Interviewer: The target is the bacterial ribonuclease VapC: MIYLDTSAIVPYYVPEKLSDVVEQLLQKQEDKPIISQLVEVELFSALSRRVRMGEVSQNDARRITELFENHLNESLYRLVLLENQHYRLARDWISKFDLPLRTLDALHLAVCSINNFSLVTADDKLAQSATILGIDILLLTSNLNFS

The starting antibody Fv, with VH and VL each numbered sequentially, is: VH: QVQLVQSGAEVKKPGASVKVSCKASGYIFRPMDISWVRQAPGQGLEWMGVIDRRGKPEYAQKLQGRVTMTTDTSTSTAYMELRSLRSDDTAVYYCARDLIGILKVWGQGTTVTVSS VL: DIQMTQSPSSLSASVGDRVTITCRASEDIDSDLSWYQQKPGKAPKLLIYAASRLYTGVPSRFSGSGSGTDFTLTISSLQPEDFATYYCQQRLTLQTFGQGTKLEIK

Computed backbone of the complex, before any changes:
Amino acid sequence: MIYLDTSAIVPYYVPEKLSDVVEQLLQKQEDKPIISQLVEVELFSALSRRVRMGEVSQNDARRITELFENHLNESLYRLVLLENQHYRLARDWISKFDLPLRTLDALHLAVCSINNFSLVTADDKLAQSATILGIDILLLTSNLNFS
Amino acid sequence: QVQLVQSGAEVKKPGASVKVSCKASGYIFRPMDISWVRQAPGQGLEWMGVIDRRGKPEYAQKLQGRVTMTTDTSTSTAYMELRSLRSDDTAVYYCARDLIGILKVWGQGTTVTVSS
Amino acid sequence: DIQMTQSPSSLSASVGDRVTITCRASEDIDSDLSWYQQKPGKAPKLLIYAASRLYTGVPSRFSGSGSGTDFTLTISSLQPEDFATYYCQQRLTLQTFGQGTKLEIK
């Protein structure tokens, strides 16, 4: 079962170099891809930043958010809730002071660790932290082929 | 490579109907927004309409009343039916995956010939 | 009913030339314009979306510009494989293609 962080979801909705890889990965899954409540907030934040930087138009950002909301309402994803145990585990990892974990990164990893999900991400630093913490990962690169 | 596979070529008489299929690969995660675009011999591209994931179509005004677009989500297949065929409906019919109006993945095309 | 008018309808150019194709919308479409390339016997291929965003895998010699009603596709140094017909497409209200611009090398 795969869990997608925001860096893995954005290419599905915003055409870019990883779009084909993400689409191929999702086509091969026999179970719903998993996201958490973090991805809902982070996707809108990423689009907001891209609009302010002139990388995505306001019209396209609105179209993308409406499409994503429709996909949530149609249960295209399995949505996982954040609970106290996720926050405690994330805090415990950060409190070791030995990994470059930001708050949201640690929460993504905590969801994966507690639920035994495989993390799919385009973020190199998050993938390195996942490996050190013993979390199964797939780092998205444009060279991947899921034939 | 191509993720949309269309049905084979058709030869029809004027007044008949044609139904072209467009199948997308995948198991549970199936994007369903499909645009249909046709191209008569030696002519440009003409957008015919789009069918969304919920099966709600929007048609080009020129084709209102003659075209029906449907989808079967269980088989990940979109259909385009054009009725009351005329010789000027002779064209290659393409399906394309539609992401907010961006047509990035196209089927191989289906040749429909209408001859009397 | 948004009309899209391309100019020129056909064009001859030499390898290495800078080529410019224009597209005009009958009303303001913001940046809701895409460019497609089509080679004989093949399905169209997306080059540019949102007026200026280069699609992945498309050579950097292709670029797009414009907003509102006037848009431009530019090929900075024409290559032999760029022989094709080019279409603009608006996506603000429904979708409409331009009539196409045939690019011939010589």
């Amino acid at each position: 079962m795969i869990y997608l962080d925001t860096s893995a979801i954005v290419p599905y909705y915003v055409p870019e170099k990883l779009s084909d890889v993400v689409e191929q990965l999702l086509q091969k899954q026999e179970d719903k891809p998993i996201i958490s409540q973090l991805v809902e907030v982070e996707l809108f934040s990423a689009l907001s930043r891209r609009v302010r930087m002139g990388e995505v138009s306001q019209n396209d950002a609105r179209r993308i958010t409406e499409l994503f909301e429709n996909h949530l309402n149609e249960s295209l994803y399995r949505l996982v809730l954040l609970e106290n145990q996720h926050y405690r585990l994330a805090r415990d990892w950060i409190s070791k002071f030995d990994l470059p974990l930001r708050t949201l990164d640690a929460l993504h990893l905590a969801v994966c660790s507690i639920n035994n999900f495989s993390l799919v991400t385009a973020d190199d630093k998050l993938a390195q932290s996942a490996t050190i913490l013993g979390i199964d990962i797939l780092l998205l690169t444009s060279n991947l082929n899921f034939s | 490579q191509v993720q949309l596979v269309q049905s084979g070529a058709e030869v029809k008489k004027p007044g008949a109907s044609v139904k072209v299929s467009c199948k997308a690969s995948g198991y549970i995660f199936r994007p369903m927004d499909i645009s249909w675009v046709r191209q008569a011999p030696g002519q440009g591209l003409e957008w015919m309409g789009v069918i969304d994931r919920r099966g709600k179509p929007e048609y080009a005004q020129k084709l209102q009343g003659r075209v029906t677009m449907t989808t079967d989500t269980s088989t990940s297949t979109a259909y385009m039916e054009l009725r009351s065929l005329r010789s000027d409906d002779t064209a290659v019919y393409y399906c394309a995956r539609d992401l907010i109006g961006i047509l990035k993945v196209w089927g191989q095309g289906t040749t429909v010939t209408v001859s009397s | 009913d948004i009309q899209m008018t391309q100019s020129p309808s056909s064009l001859s150019a030499s390898v290495g030339d800078r080529v410019t194709i224009t597209c005009r919308a009958s009303e303001d479409i913001d940046s809701d314009l895409s460019w497609y390339q089509q080679k004989p016997g093949k399905a169209p291929k997306l080059l540019i979306y949102a007026a200026s965003r280069l699609y992945t895998g498309v050579p950097s010699r292709f670029s797009g510009s414009g907003s509102g009603t006037d848009f431009t596709l530019t090929i900075s140094s024409l290559q032999p494989e760029d022989f094709a017909t080019y279409y603009c497409q608006q996506r603000l209200t429904l979708q409409t293609f331009g009539q196409g611009t045939k690019l011939e090398i010589k």

Designer: All the structures and binding outcomes here are computed predictions, not measurements.

Interviewer: Is the VL R53E mutant better, worse or the same as the starting design?

Designer: Far worse, by prediction. The arginine in CDR-L2 rests against target E55, while glutamate finds no stable contact. Repulsion between the two acids is the likely cause.

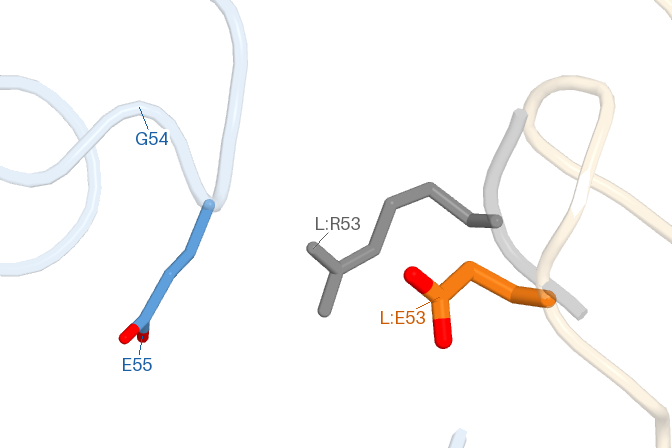
VL R53E near target G54 and E55, with the old side chain gray, the new one orange and target residues blue. These views use one predicted model apiece and draw its polar contacts as dashes; the text counts only contacts that most of the models share.

Interviewer: True or false: VH L99H changes binding very little.

Designer: False; predicted binding improves, and the replacement is kept. Leucine in CDR-H3 touches target P15. Histidine retains that contact, packs against target Y13 and hydrogen-bonds to its backbone, so a polar ring seems to suit this spot.

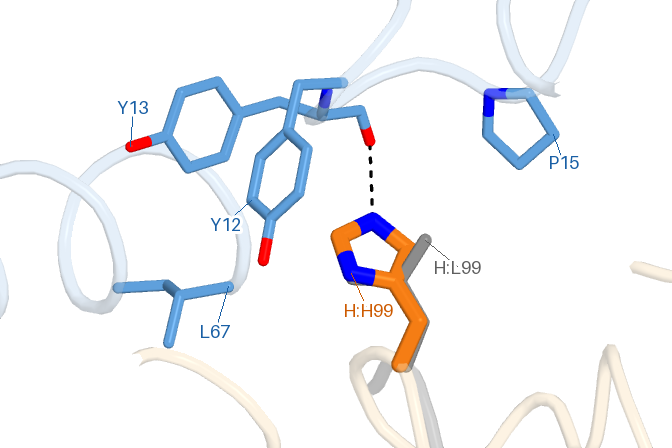
VH L99H near target Y12, Y13 and P15.

Interviewer: Is binding better after VH I28L, or not?

Designer: No, it's predicted to be worse. Isoleucine in CDR-H1 contacts target Y12, E23, L26 and Q27, with a backbone hydrogen bond to L26. Leucine keeps only Q27, suggesting that its branching fits the current loop less well.

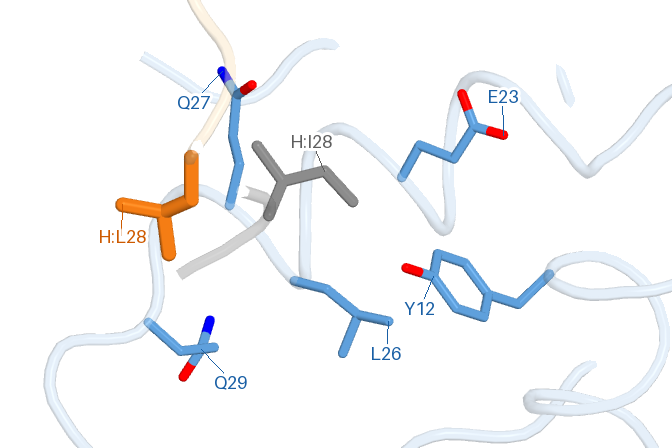
VH I28L near target Y12, E23, L26 and Q27.

Interviewer: Is VL D30Q harmful or helpful?

Designer: Very harmful, the prediction says. Both residues hydrogen-bond from CDR-L1 to target N59, so the local contact doesn't explain it. Elsewhere, VH Y27 loses backbone bonds to target L26 and Q29, but the connection is unclear.

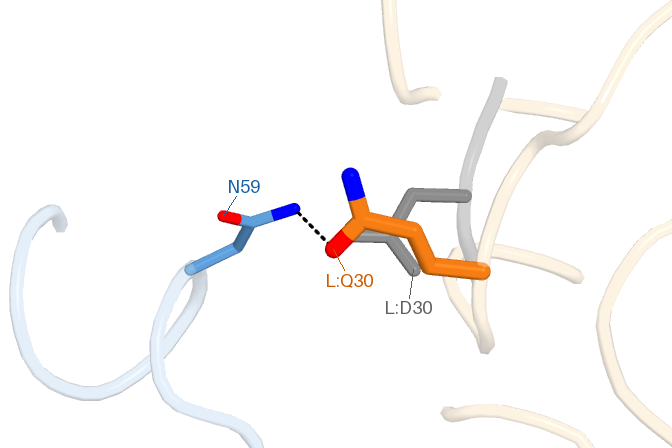
VL D30Q near target N59.

Interviewer: What happens to binding in the VH R54Y mutant?

Designer: It is expected to fall sharply. Arginine in CDR-H2 forms a salt bridge with target E74. Tyrosine still touches E74 and hydrogen-bonds to it, but a bulky, neutral ring may suit that acidic spot poorly.

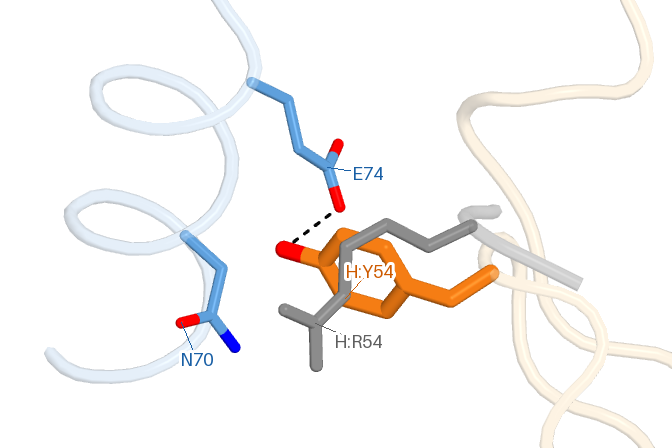
VH R54Y near target N70 and E74.

Interviewer: Are VH P31W, VH P57T and VL R91Y together likely to hurt the interaction?

Designer: Yes, they are predicted to hurt it badly. Beforehand, VH P31 touches target Y12 and H71, VH P57 has no stable contact, and VL R91 forms a salt bridge with target D60. The mutant cannot be placed reliably on the target, so no single replacement can be blamed.

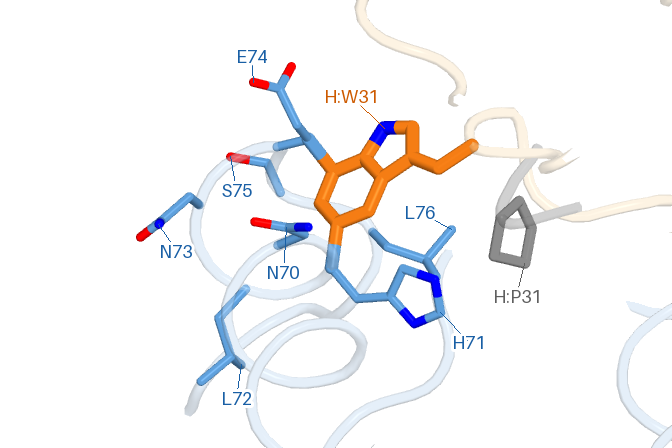
VH P31W near target H71, E74 and L76.

Interviewer: Is the mutant with VH G26N, I28R and R54N better, worse or the same as the best design so far?

Designer: Worse, as modelled. VH position 26 only grazes the target either way. VH R28 merely brushes target Q27, giving up isoleucine's packing, and VH N54 trades the salt bridge with target E74 for a hydrogen bond. Either loss could matter.

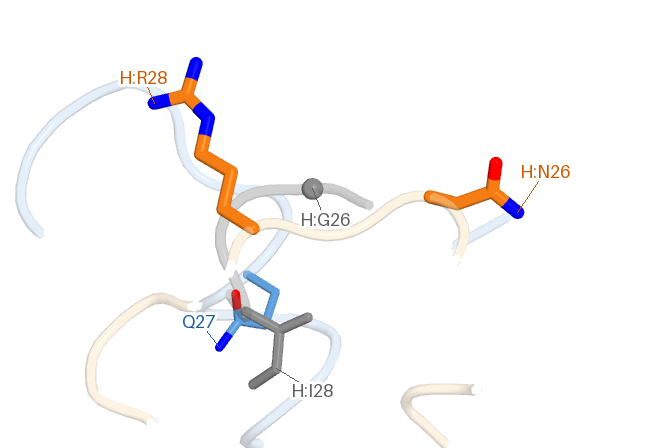
VH I28R and G26N near target Q27, with the old binder laid onto the new pose.

Interviewer: True or false: combining VH I28L, VH P31W and VL R53K changes binding very little.

Designer: False; computed binding improves, and all three are carried forward. Where proline touches target Y12 and H71, VH W31 hydrogen-bonds to both through backbone atoms and also reaches target L26, P33, L76 and Y77. VH L28 lies against target E23, L26 and Q27, while VL K53 keeps a positive charge beside target E55 and bonds to the backbone of G54. Tryptophan filling a largely hydrophobic pocket is a plausible explanation, though this mutant doesn't isolate it.

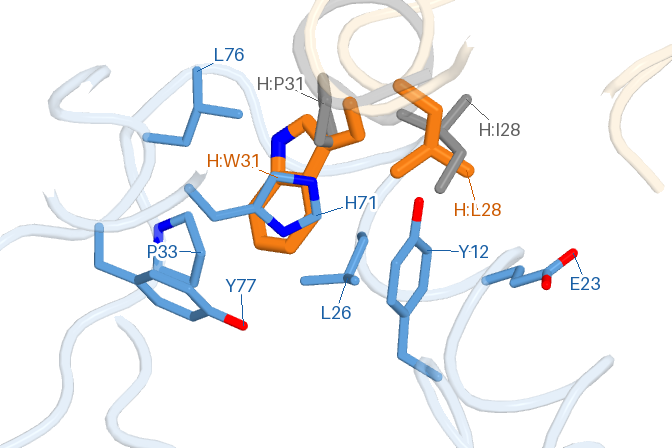
VH P31W and I28L near target Y12, L26, P33, H71, L76 and Y77.

Interviewer: Is binding better after VH L28I, VH I100Y and VL D32E, or not?

Designer: No, the prediction is far worse. VH I28 adds contact with target Y12, and VL E32 keeps the bonds to target N59 and R63. VH Y100 exchanges target D60 for L67, while VH W31 and H99 lose hydrogen bonds to target H71 and Y13. The larger side chains may unsettle their neighbours.

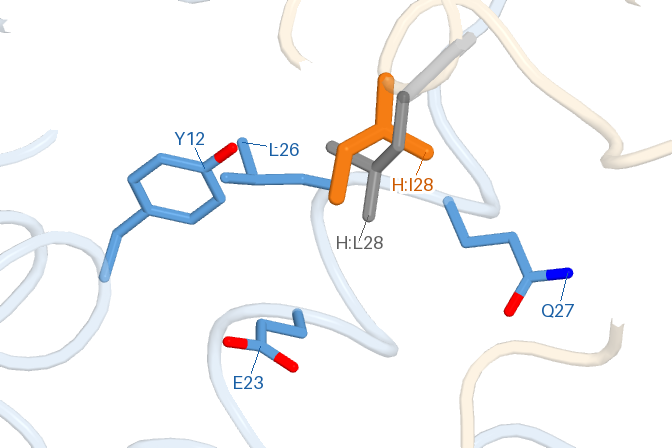
VH L28I near target Y12, E23, L26 and Q27.

Interviewer: Is VL R91Y alone harmful or helpful?

Designer: Harmful, going by the prediction. Arginine in CDR-L3 forms a salt bridge with target D60, despite sitting near the positive target R63. Tyrosine hydrogen-bonds to D60 and leans on R63, which apparently doesn't make up for the lost charge pair.

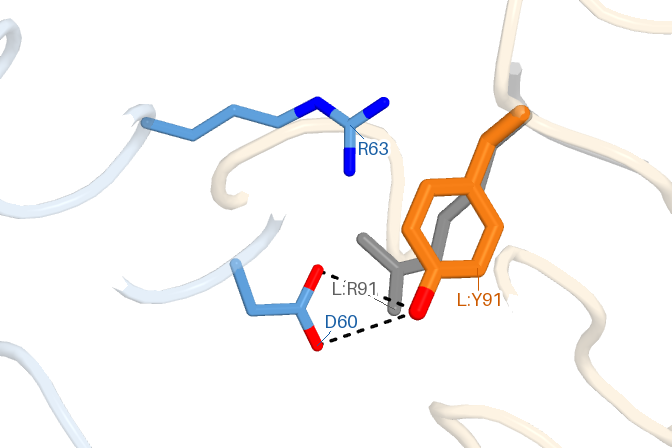
VL R91Y near target D60 and R63.

Interviewer: What happens to binding with VH W31H?

Designer: It is predicted to go down. Histidine hydrogen-bonds to target Y12 and touches L76, but loses tryptophan's contacts with target L26, P33, H71 and Y77. It is probably too small and polar for the pocket.

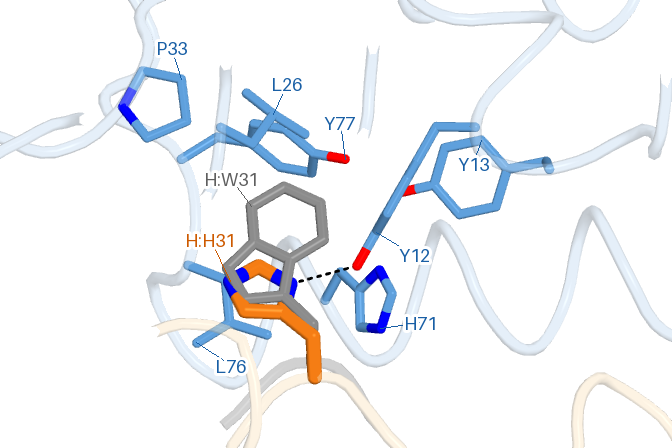
VH W31H near target Y12, L26, P33, H71, L76 and Y77.

Interviewer: Is VH L28I on its own likely to hurt the interaction?

Designer: Yes, it is expected to. Leucine's packing against target E23, L26 and Q27 gives way to a backbone bond with Q27, and VH W31 loses its bond to target H71. The earlier preference for isoleucine has reversed, perhaps because tryptophan changes how the loop sits.

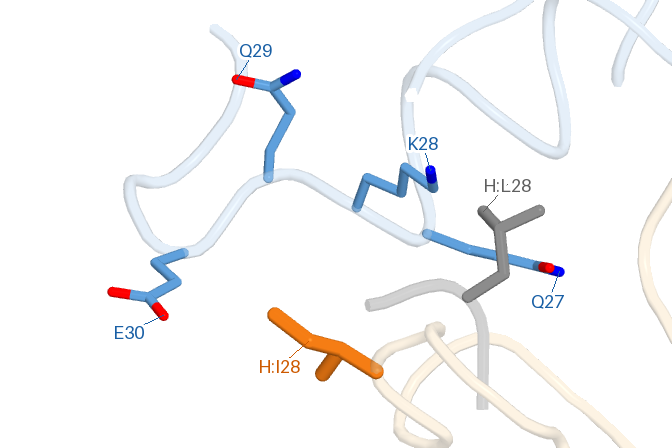
VH L28I near target Q27, K28, Q29 and E30, with the old binder laid onto the new pose.

Interviewer: Is VH R53L better, worse or the same as the best design so far?

Designer: Better, by prediction, so it stays. Arginine in CDR-H2 touches target L67 and pairs with E74, whereas leucine packs against target N70 and E74. Neighbouring VH R54 also loses its salt bridge to E74, though it stays in contact. Those bridges seem dispensable when the packing is suitable.

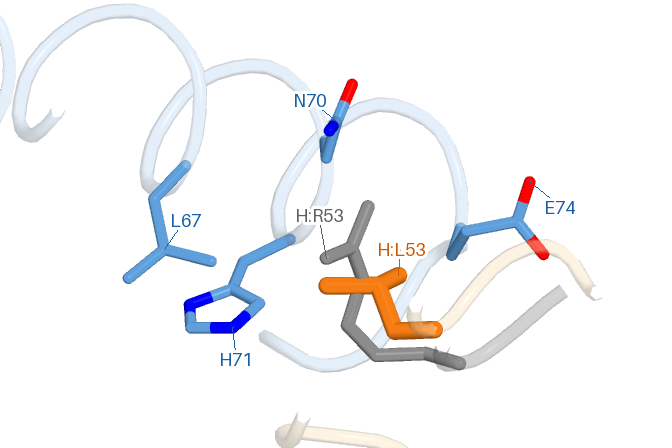
VH R53L near target L67, N70 and E74.

Interviewer: True or false: VH L28I, VH R54K and VL R91W together change binding very little.

Designer: False; modelled binding deteriorates greatly. VH I28 touches target E23 in place of L26, VH K54 loses target N70, and VL W91 lies against target D60 without a salt bridge. That last loss echoes VL R91Y, but the effects can't be separated.

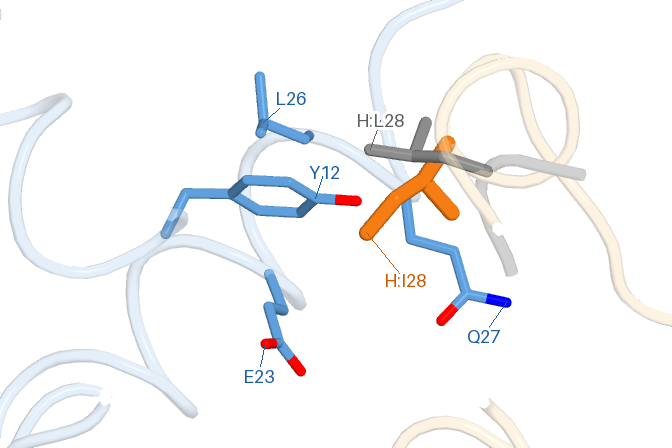
VH L28I near target Y12, E23, L26 and Q27.

Interviewer: Is binding better after VL K53Y, R91Q and L92R, or not?

Designer: No, it's computed to be far worse. VL Y53 keeps only a bond to the backbone of target E55. VL Q91 loses the salt bridge to target D60. VL R92 makes a backbone hydrogen bond with target R63, which leucine only skims, but VL D32 loses its bridge to R63. The lost charge pairing probably contributes.

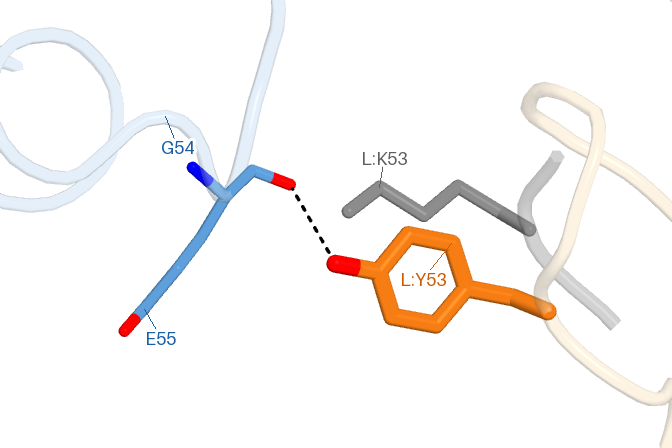
VL K53Y near target G54 and E55.

Interviewer: Is VH W31Y harmful or helpful?

Designer: Harmful, as modelled. Tyrosine keeps target H71 and L76 and adds E74 and S75, but loses Y12, L26, P33 and Y77. An aromatic ring alone seems insufficient without tryptophan's breadth.

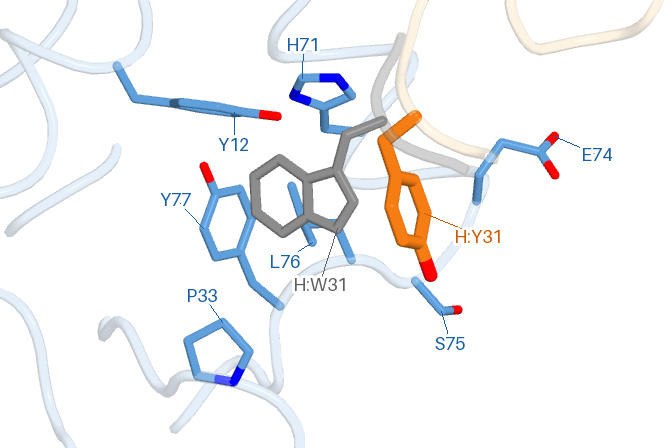
VH W31Y near target Y12, H71, E74, S75 and L76.

Interviewer: What happens to binding with VH Y27F, VL D30E and VL D32Y?

Designer: It is predicted to drop steeply. VH F27 engages target Q27 more closely, and VL position 30 stays peripheral. VL Y32 contacts target S57 and D60 but gives up aspartate's hydrogen bond to N59 and salt bridge to R63. That may be the costly trade, though it isn't isolated.

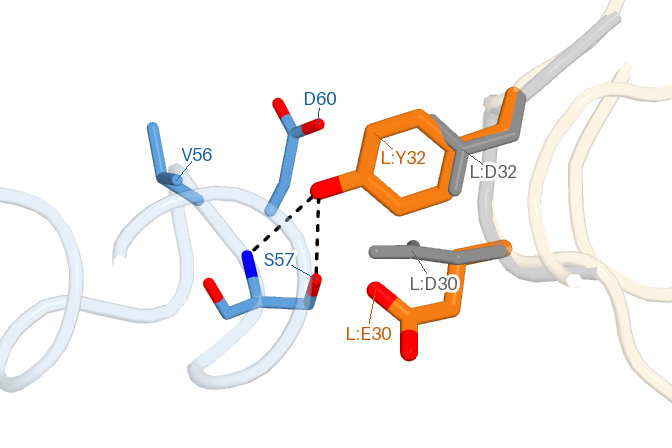
VL D32Y and D30E near target V56, S57 and D60, with the old binder laid onto the new pose.

Interviewer: Which design is best overall?

Designer: The one carrying VH I28L, P31W, R53L and L99H with VL R53K, which is predicted to bind far better than the start: VH: QVQLVQSGAEVKKPGASVKVSCKASGYLFRWMDISWVRQAPGQGLEWMGVIDLRGKPEYAQKLQGRVTMTTDTSTSTAYMELRSLRSDDTAVYYCARDHIGILKVWGQGTTVTVSS VL: DIQMTQSPSSLSASVGDRVTITCRASEDIDSDLSWYQQKPGKAPKLLIYAASKLYTGVPSRFSGSGSGTDFTLTISSLQPEDFATYYCQQRLTLQTFGQGTKLEIK

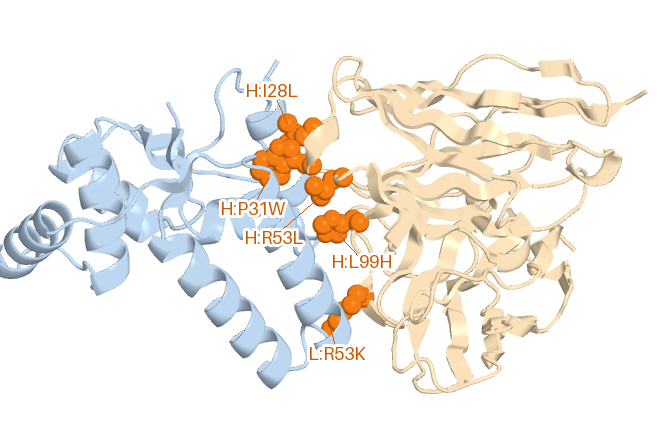
The whole final complex, with the target pale blue, the binder pale orange and side chains that differ from the start as orange spheres.

Interviewer: What does this target want from a binder?

Designer: The predictions favor tryptophan at VH 31, spanning target Y12, L26, P33, H71, L76 and Y77, with leucine at VH 28 once that tryptophan is present. They favor histidine at VH 99 to bond with the backbone of target Y13, and VH L53 and R54 against target N70 and E74.

On VL, they favor complementary charges: lysine or arginine at 53 beside target E55, arginine at 91 for target D60 and, less certainly, aspartate at 32 for target R63. VH R97 and K104 pair with target E23, and VL Y49 and Y55 cover target P15, though no mutant tests them.

The predictions argue against smaller rings at VH 31, tyrosine at VH 54, an acid at VL 53, neutral residues at VL 91 and, for unclear reasons, glutamine at VL 30.